# Reworking an antibody Fv against a DUF2442 domain-containing protein

A lysine stood out in the site: a positively charged side chain on a strand otherwise lined largely with small and nonpolar residues, met in the starting design by both antibody chains. The target was a bacterial DUF2442 domain-containing protein, and the binder was an antibody Fv with a heavy chain (HC) and a light chain (LC). Structures and binding outcomes alike were computed, never measured, so experiments might show something different.

Target sequence: MNPRVKAVKPNPDYTITLVFTNGEVKRFDVKPYLHVGIFRQLKDKSIFNSVKPFLGSVQWEHGQDFCPDTLYMDSVPEAA

Starting design: VH: EVQLQQSGAEIVRSGASVKLSCAASGFDITNLMMHWVKQRPEQGLEWIGWIFPLFDTDAYAPKFQGKATMTADTSSNTAYLQLSRLTSEDTAVYFCNGRLVFTKPPLLDYWGQGTTLTVSS VL: DVLMTQTPLSLPVSLGDQASISCRSSQSFLYSNNEFSLEWYLQKPGQSPKLLIYKASKRVSGVPDRFSGSGSGTDFTLKISRVEAEDLGVYYCFQKLDEPHTFGGGTKLEIK

Residues were numbered sequentially along each chain, not by an antibody scheme. The lysine was target Lys6. In the starting model, LC Glu99 formed a salt bridge with it, HC Asp58 bonded to it through its backbone, and HC Trp50 lay against it. Beside it, HC Phe55 covered target Ala7, Val8, Lys9, Thr17 and Val19, while HC Phe52 met Val19 and Val25. The light chain reached the target's first residues and Asn22. This design was the first template; each mutant below was compared with the template of its moment.

## HC Trp50Glu + HC Phe55Tyr + LC Tyr31Ile

In CDR-H2, Trp50 lay against target Lys6 and Phe55 covered the Ala7–Val19 patch. In CDR-L1, Tyr31 sat on target Pro3. The mutant was scored against the template, and its predicted binding was judged worse, so the template stayed. The mutant's placement was too uncertain to read new contacts. Glu50 replaced a broad aromatic surface with a small charged one, which may have cost packing.

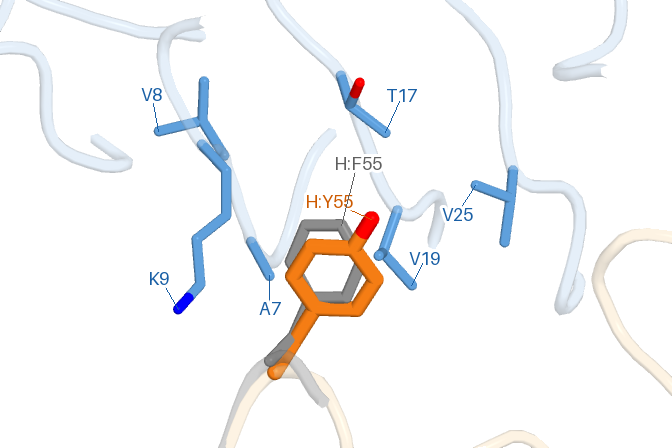
HC Phe55Tyr, with the old side chain in gray, the new one in orange and target residues Ala7, Val8, Lys9, Thr17, Val19 and Val25 in blue. Dashes in these pictures mark polar contacts in a single prediction; the text goes by what most predictions agree on, which may be fewer bonds.

## HC Met33Val + HC Phe55Leu + LC Asn33Val

HC Met33, in CDR-H1, touched target Gly23; HC Phe55 covered its strand patch; LC Asn33, in CDR-L1, lay against target Met73. Adding these mutations was predicted to make binding much weaker, and the template was kept. No dependable new contacts emerged. Leu55 was nonpolar but smaller than Phe and had no ring, so it probably covered less of the patch.

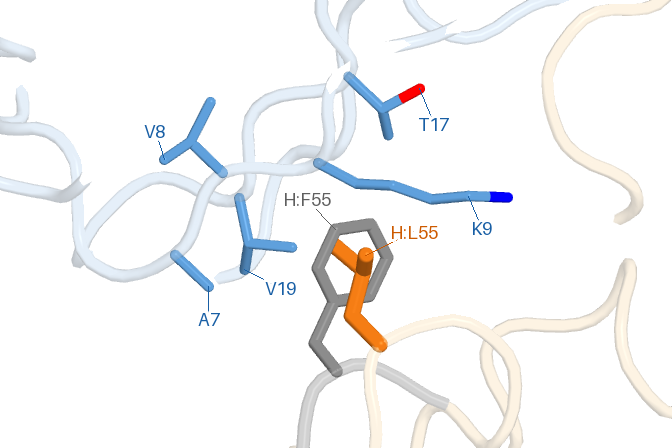
HC Phe55Leu beside target Ala7, Val8, Lys9, Thr17 and Val19.

## HC Phe55Asp + LC Tyr31Arg + LC Ser37Phe

Phe55 again covered the strand patch and LC Tyr31 sat on target Pro3, while LC Ser37, also in CDR-L1, hydrogen-bonded to target Asn22. For engagement of the target, the predicted outcome was a large loss; the template did not change. The model could not settle how this mutant sat. Asp55 put a charge against mostly nonpolar neighbors, a likely penalty, though the three mutations were not separated.

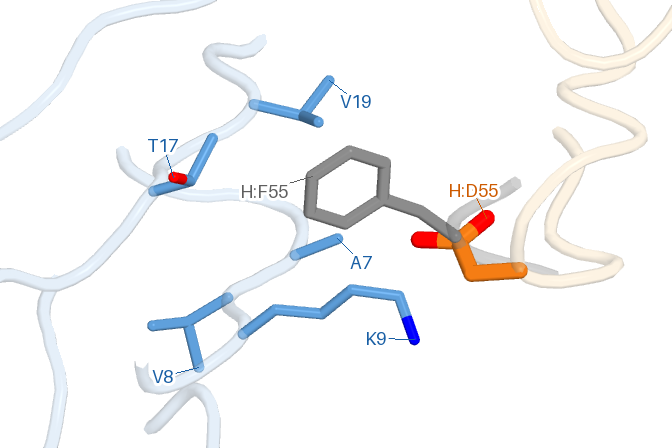
HC Phe55Asp laid onto the earlier design's pose, with target Ala7, Val8, Lys9, Thr17 and Val19.

## HC Asp58Asn + LC Tyr31Asn + LC Asn33Asp

HC Asp58, in CDR-H2, made a backbone hydrogen bond to target Lys6. LC Tyr31 and Asn33 lay against target Pro3 and Met73. Scored against the template, this mutant was predicted to bind worse and was set aside. Its new contacts were unclear. Asn58 lacked the negative charge that suited a site near Lys6, but the old contact ran through the backbone, so the cause remained open.

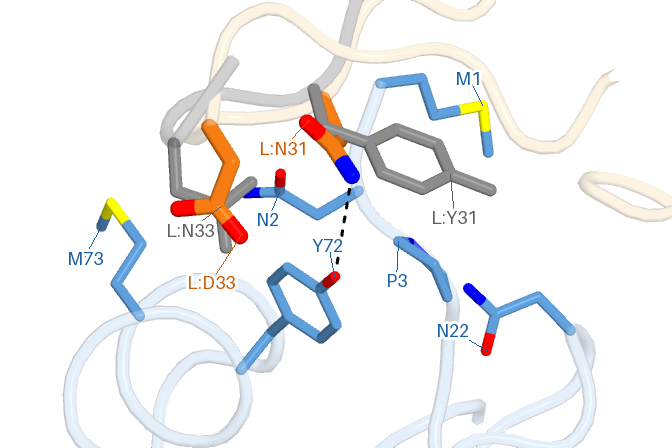
LC Tyr31Asn and Asn33Asp near target Met1, Asn2, Pro3, Asn22, Tyr72 and Met73.

## HC Phe55Gly + HC Leu100Phe + LC Leu30Arg

Phe55 held its five-residue patch. HC Leu100, in CDR-H3, had no steady target contact, and LC Leu30, in CDR-L1, only grazed target Met1. Adding the trio was expected to make binding much weaker, leaving the template in place. The new arrangement could not be trusted. Gly55 had no side chain with which to cover the patch, a plausible source of at least some of the loss.

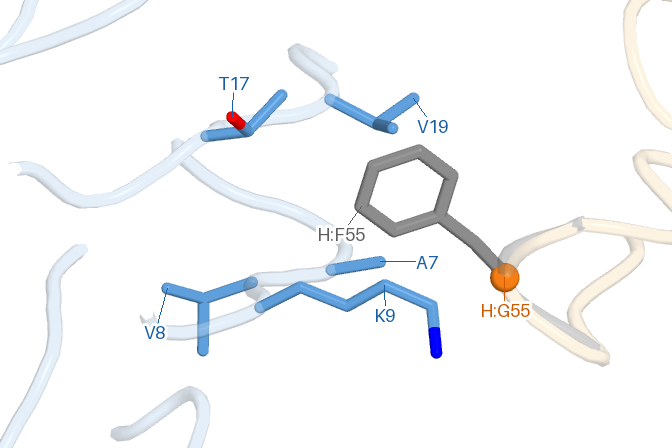
HC Phe55Gly laid onto the earlier design's pose, with target Ala7, Val8, Lys9, Thr17 and Val19.

## HC Leu54Ile + HC Phe55Trp + LC Glu99Trp

HC Leu54 made slight contact with target Lys9 beside the Phe55 patch, and LC Glu99, in CDR-L3, formed the salt bridge with Lys6. The predicted outcome for engagement was a large loss, and the template carried on unchanged. No reliable contacts replaced the old ones. Trp55 kept the aromatic character but was bulkier than Phe, so it may have fitted the patch poorly.

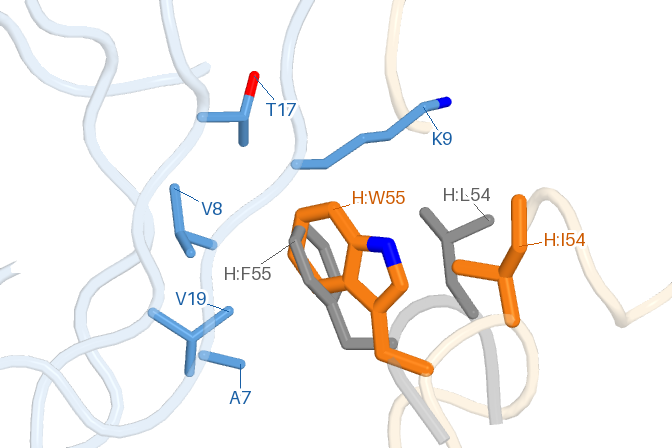
HC Leu54Ile and Phe55Trp beside target Ala7, Val8, Lys9, Thr17 and Val19.

## HC Leu54Phe + HC Thr103Ile + LC Tyr31Arg

HC Leu54 lightly touched target Lys9; HC Thr103, in CDR-H3, did the same with target Glu78 and Ala80; LC Tyr31 sat on Pro3. Judged against the template, the mutant was predicted to bind far worse, so it was not carried forward. Its contacts stayed unresolved. Arg31 brought a positive charge to a spot where Tyr had packed against proline, a possible but unisolated cost.

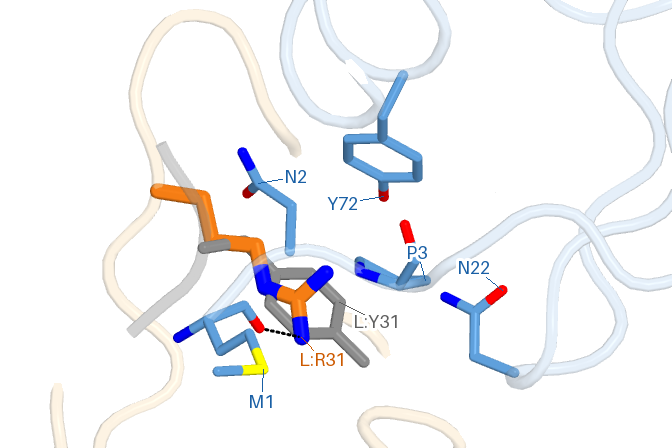
LC Tyr31Arg near target Met1, Asn2, Pro3, Asn22 and Tyr72.

## HC Phe55Met + LC Tyr31Ser + LC Asn33Leu

These mutations changed the Phe55 patch and the LC contacts with target Pro3 and Met73. Together they were predicted to make binding weaker, and the template remained. The model offered no firm picture of the new interface. Met55 was nonpolar but not aromatic, so it may have been a poorer cover for the strands than Phe.

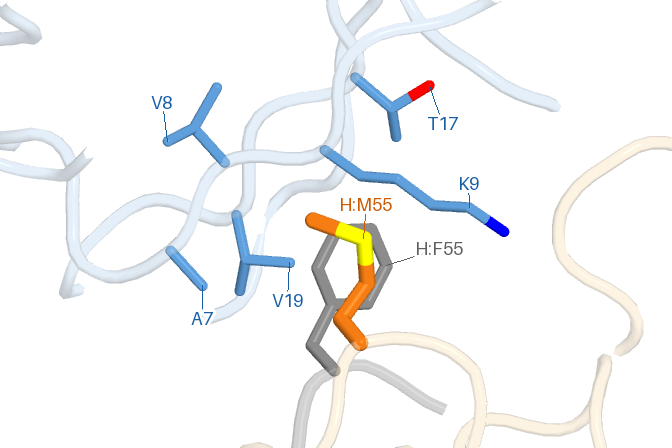
HC Phe55Met beside target Ala7, Val8, Lys9, Thr17 and Val19.

## HC Phe52Leu + LC Tyr31Ser + LC Leu97Ala

HC Phe52, in CDR-H2, packed against target Val19 and Val25. LC Tyr31 sat on Pro3, and LC Leu97, in CDR-L3, brushed Met1. For engagement, the predicted outcome was a loss, and the template was retained. Where the new side chains settled was uncertain. Leu52 and Ala97 were both smaller than the residues they replaced, so reduced nonpolar contact was a reasonable inference.

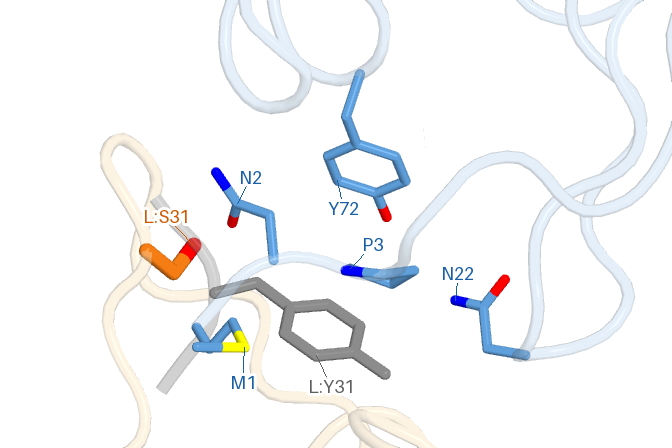
LC Tyr31Ser near target Met1, Asn2, Pro3, Asn22 and Tyr72.

## HC Met33Ile + HC Thr57Val + LC Tyr31Ser

HC Met33 touched target Gly23, HC Thr57 in CDR-H2 touched Ala7, and LC Tyr31 sat on Pro3. Scored against the template, this mutant was predicted to bind better, and it became the new template. Ile33 kept Gly23, Val57 lay against Lys6, and Ser31 made only slight contact with Asn2. The pose shifted: HC Trp50 exchanged Lys6 for Thr21 and Gly23, while Phe55 gained Val25 but lost Ala7 and Val8. Val57 may have helped by removing a polar group, though no mutation was tested alone.

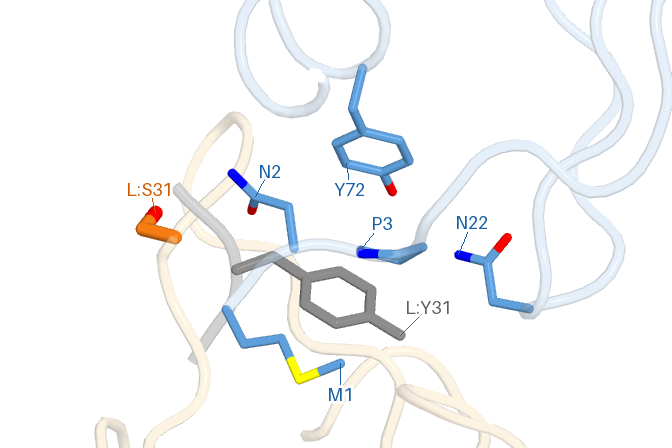
LC Tyr31Ser near target Met1, Asn2, Pro3, Asn22 and Tyr72.

## HC Phe52Trp + LC Leu30Ile

In the new template, HC Phe52 still packed against target Val19 and Val25. LC Leu30 now lay against Met1 and shared a backbone-to-backbone hydrogen bond with it. Adding this pair was predicted to make binding much weaker, so the template held. The resulting contacts could not be read with confidence. Trp52 was larger than Phe and may have been too bulky beside the two valines.

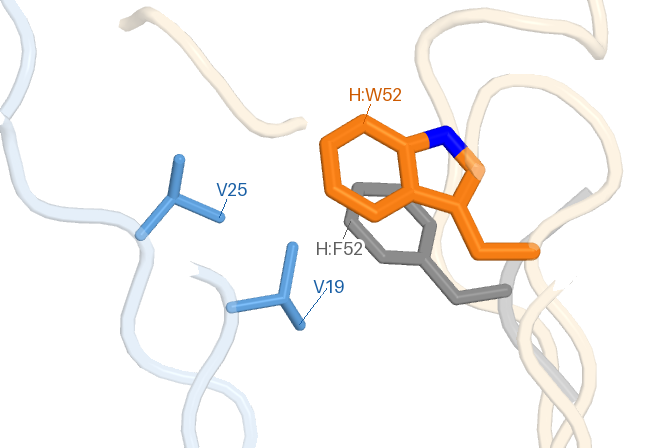
HC Phe52Trp beside target Val19 and Val25.

## LC Ser32Phe + LC Ser37Leu + LC Glu99Leu

LC Ser32, in CDR-L1, lay against target Tyr72, and Ser37 hydrogen-bonded to Asn22. Glu99 packed against Lys6 and Thr21 and kept its salt bridge with Lys6. The predicted outcome for engagement was a large loss; the template was untouched. No clear replacement contacts were modelled. Phe32 was much larger than Ser and may have crowded its surroundings, but the trio left the blame undivided.

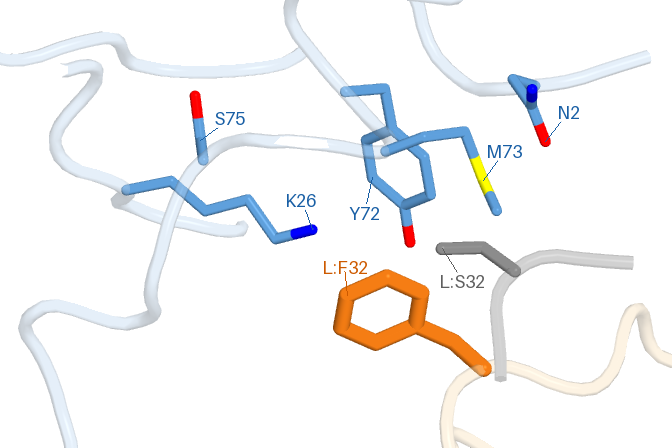
LC Ser32Phe near target Asn2, Lys26, Tyr72, Met73 and Ser75.

## HC Leu54Tyr + LC Asn34Ser + LC His101Leu

HC Leu54 and LC Asn34, in CDR-L1, had no steady target contact. LC His101, in CDR-L3, used its side chain to hydrogen-bond to the backbone of target Thr21. Compared with the template, the mutant was predicted to bind better and took its place. Tyr54 lightly touched Lys9, Ser34 still touched nothing steadily, and Leu101 packed against Asn22. HC Trp50 gained Val19, Asn22 and a side-chain bond to the Thr21 backbone. Phe55 lost Val25, HC Phe102 lost Ala80, and LC Ser37 lost its bond to Asn22. The broader Trp50 contact may have outweighed these losses.

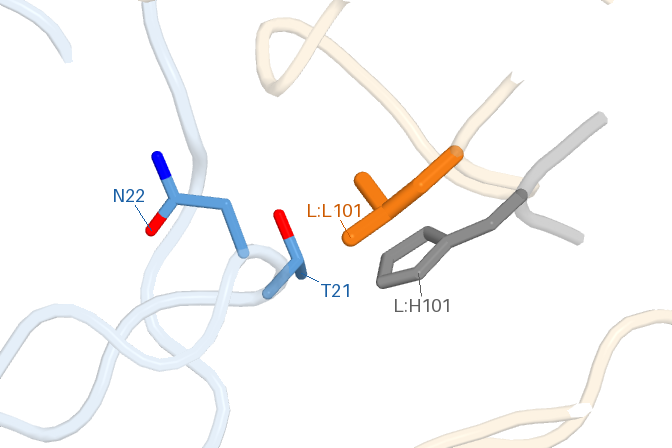
LC His101Leu near target Thr21 and Asn22.

## HC Phe102Thr + LC Ser32Ile + LC Leu101Tyr

HC Phe102, in CDR-H3, packed against target Glu78 and paired backbone-to-backbone with Ala80. LC Ser32 grazed Met73, and LC Leu101 lay against Asn22. These mutations were expected to make binding much weaker, and the template stayed. The mutant's contacts were not modelled reliably. Thr102 was smaller and not aromatic, so lost packing was one likely contributor.

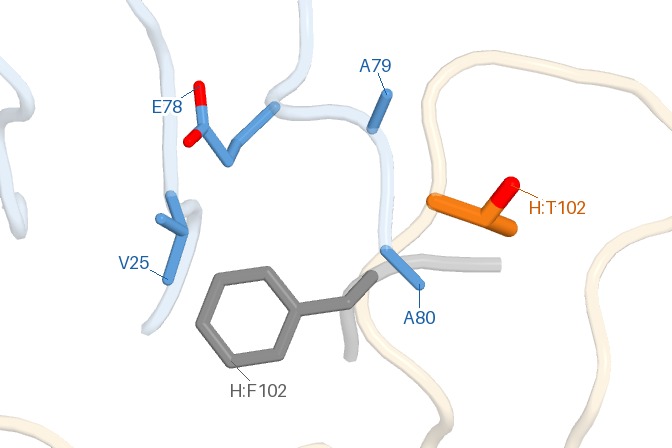
HC Phe102Thr near target Val25, Glu78, Ala79 and Ala80.

## HC Ala59Glu + HC Lys104Gly + LC Leu101Ile

HC Ala59, in CDR-H2, lightly touched target Lys6 and Thr21; HC Lys104, in CDR-H3, grazed Ala79; LC Leu101 packed against Asn22. The predicted outcome for engagement was a large loss, and the template was not replaced. The new interface remained indistinct. Glu59 could in principle have attracted Lys6, but it was much larger than Ala and may not have fitted there.

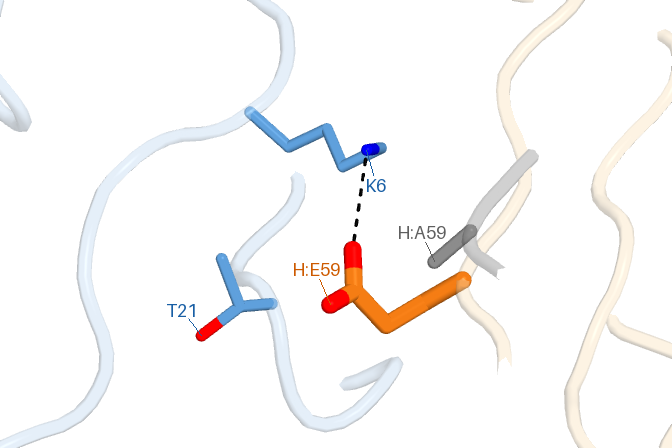
HC Ala59Glu near target Lys6 and Thr21.

## HC Tyr54Lys + LC Leu30Met + LC Leu101Phe

HC Tyr54 lightly touched target Lys9. LC Leu30 packed against Met1 and Asn2 and bonded backbone-to-backbone with Met1; LC Leu101 lay against Asn22. Scored against the template, the mutant was predicted to bind worse and was dropped. Lys54 made a backbone hydrogen bond to Lys9, Met30 kept only its packing on Met1, and Phe101 stayed on Asn22. LC Ser37 regained its bond to Asn22, while HC Trp50 gained Lys6 but lost Thr21 and Asn22. Placing Lys54 near Lys9 brought like charges together, a probable cost.

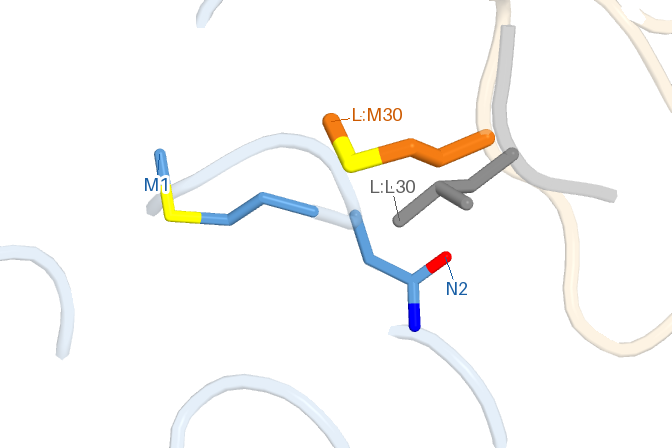
LC Leu30Met near target Met1 and Asn2, with the old binder laid onto the new pose.

## LC Lys96Ala + LC Leu97Val + LC Glu99Leu

All three positions lay in CDR-L3. Lys96 packed against target Asn22 and bonded to it through its backbone, Leu97 covered Met1 and Asn2, and Glu99 packed on Thr21 while bridging to Lys6. The combination was predicted to make binding much weaker, so the template remained. The pose was different: Ala96 grazed Pro77 and Ala80, Val97 packed on Pro77, and Leu99 lay lightly near Asn22, Gly23 and Glu24. The smaller Ala96 and Val97 may have failed to hold the loop's former contacts.

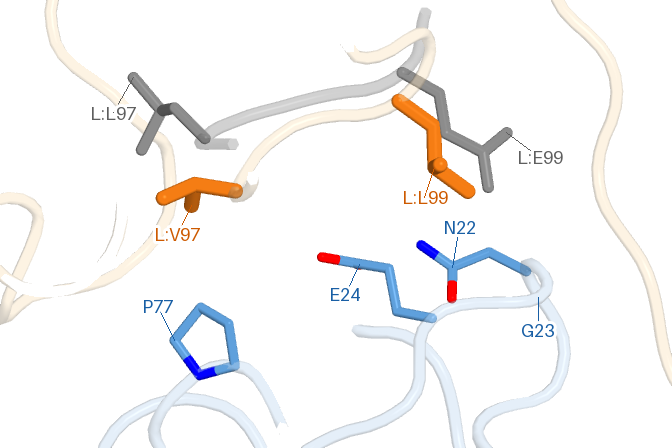
LC Leu97Val and Glu99Leu near target Asn22, Gly23, Glu24 and Pro77, with the old binder laid onto the new pose.

## HC Leu100Ala + LC Glu99Leu

HC Leu100, in CDR-H3, had no steady target contact. LC Glu99 packed against target Thr21 and formed the salt bridge with Lys6. For engagement of the target, the predicted outcome was an improvement, and this mutant became the template. Ala100 still made no steady contact, while Leu99 kept Thr21 and gave up the salt bridge. The contacts did not show where the gain came from; Leu99 may simply have suited Thr21 well enough to offset the lost charge pair.

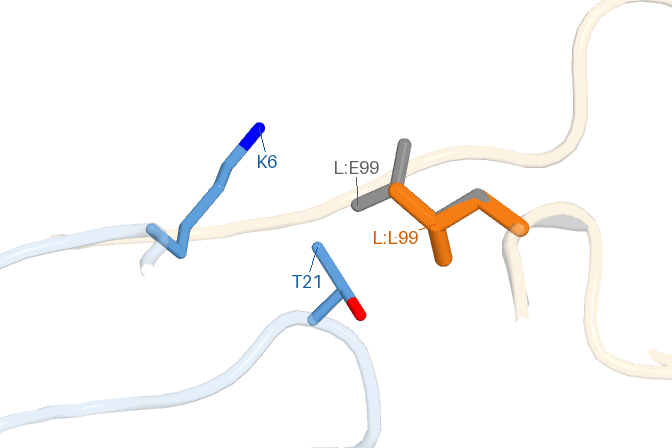
LC Glu99Leu near target Lys6 and Thr21.

## The final design

The last template was the best design overall, predicted to bind far better than the starting one. It combined HC Met33Ile, Leu54Tyr, Thr57Val and Leu100Ala with LC Tyr31Ser, Asn34Ser, Glu99Leu and His101Leu.

Final design: VH: EVQLQQSGAEIVRSGASVKLSCAASGFDITNLIMHWVKQRPEQGLEWIGWIFPYFDVDAYAPKFQGKATMTADTSSNTAYLQLSRLTSEDTAVYFCNGRAVFTKPPLLDYWGQGTTLTVSS VL: DVLMTQTPLSLPVSLGDQASISCRSSQSFLSSNSEFSLEWYLQKPGQSPKLLIYKASKRVSGVPDRFSGSGSGTDFTLKISRVEAEDLGVYYCFQKLDLPLTFGGGTKLEIK

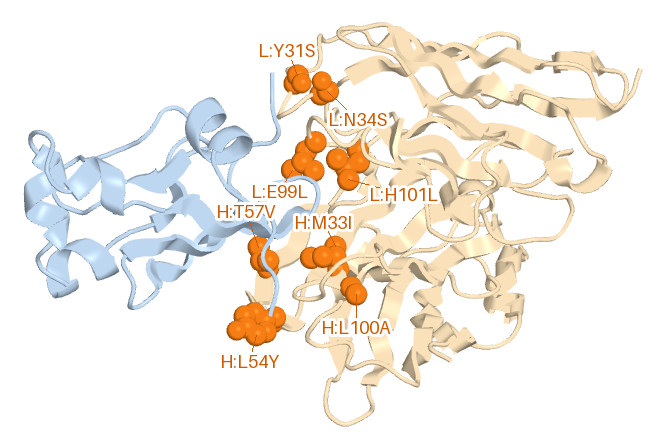
The whole final complex, with the target in pale blue, the binder in pale orange and side chains that differ from the start as orange spheres.

## What this target wanted from a binder

The predictions favored a large, nonpolar, aromatic CDR-H2. HC Phe55 was the clearest case: Tyr, Leu, Asp, Gly, Trp and Met all appeared in losing mutants, though always with other mutations. Phe52, against target Val19 and Val25, looked similar, with neither Leu nor Trp succeeding. Trp50 spanned Lys6 to Gly23 in the final model, and its one replacement, Glu, came in a losing set. Small nonpolar residues were accepted at HC 33 and 57 as Ile and Val.

On the light chain, the predictions favored Leu at position 101 against Asn22; Tyr, Ile and Phe all came in losing sets. Leu30 and Leu97 near Met1, and Lys96 on Asn22, were also best left alone, on thinner evidence. Tyr31 could become Ser, and Glu99 could become Leu, but each change also appeared in losing mutants, so its partners mattered. The Lys6 salt bridge was therefore not essential in the models.

What the predictions advised against was charge or lost bulk on the Phe55 patch, a lysine at HC 54 near target Lys9, and several simultaneous changes to CDR-L3 contacts. Since most mutations were tested together, these remained leads for single-mutation tests.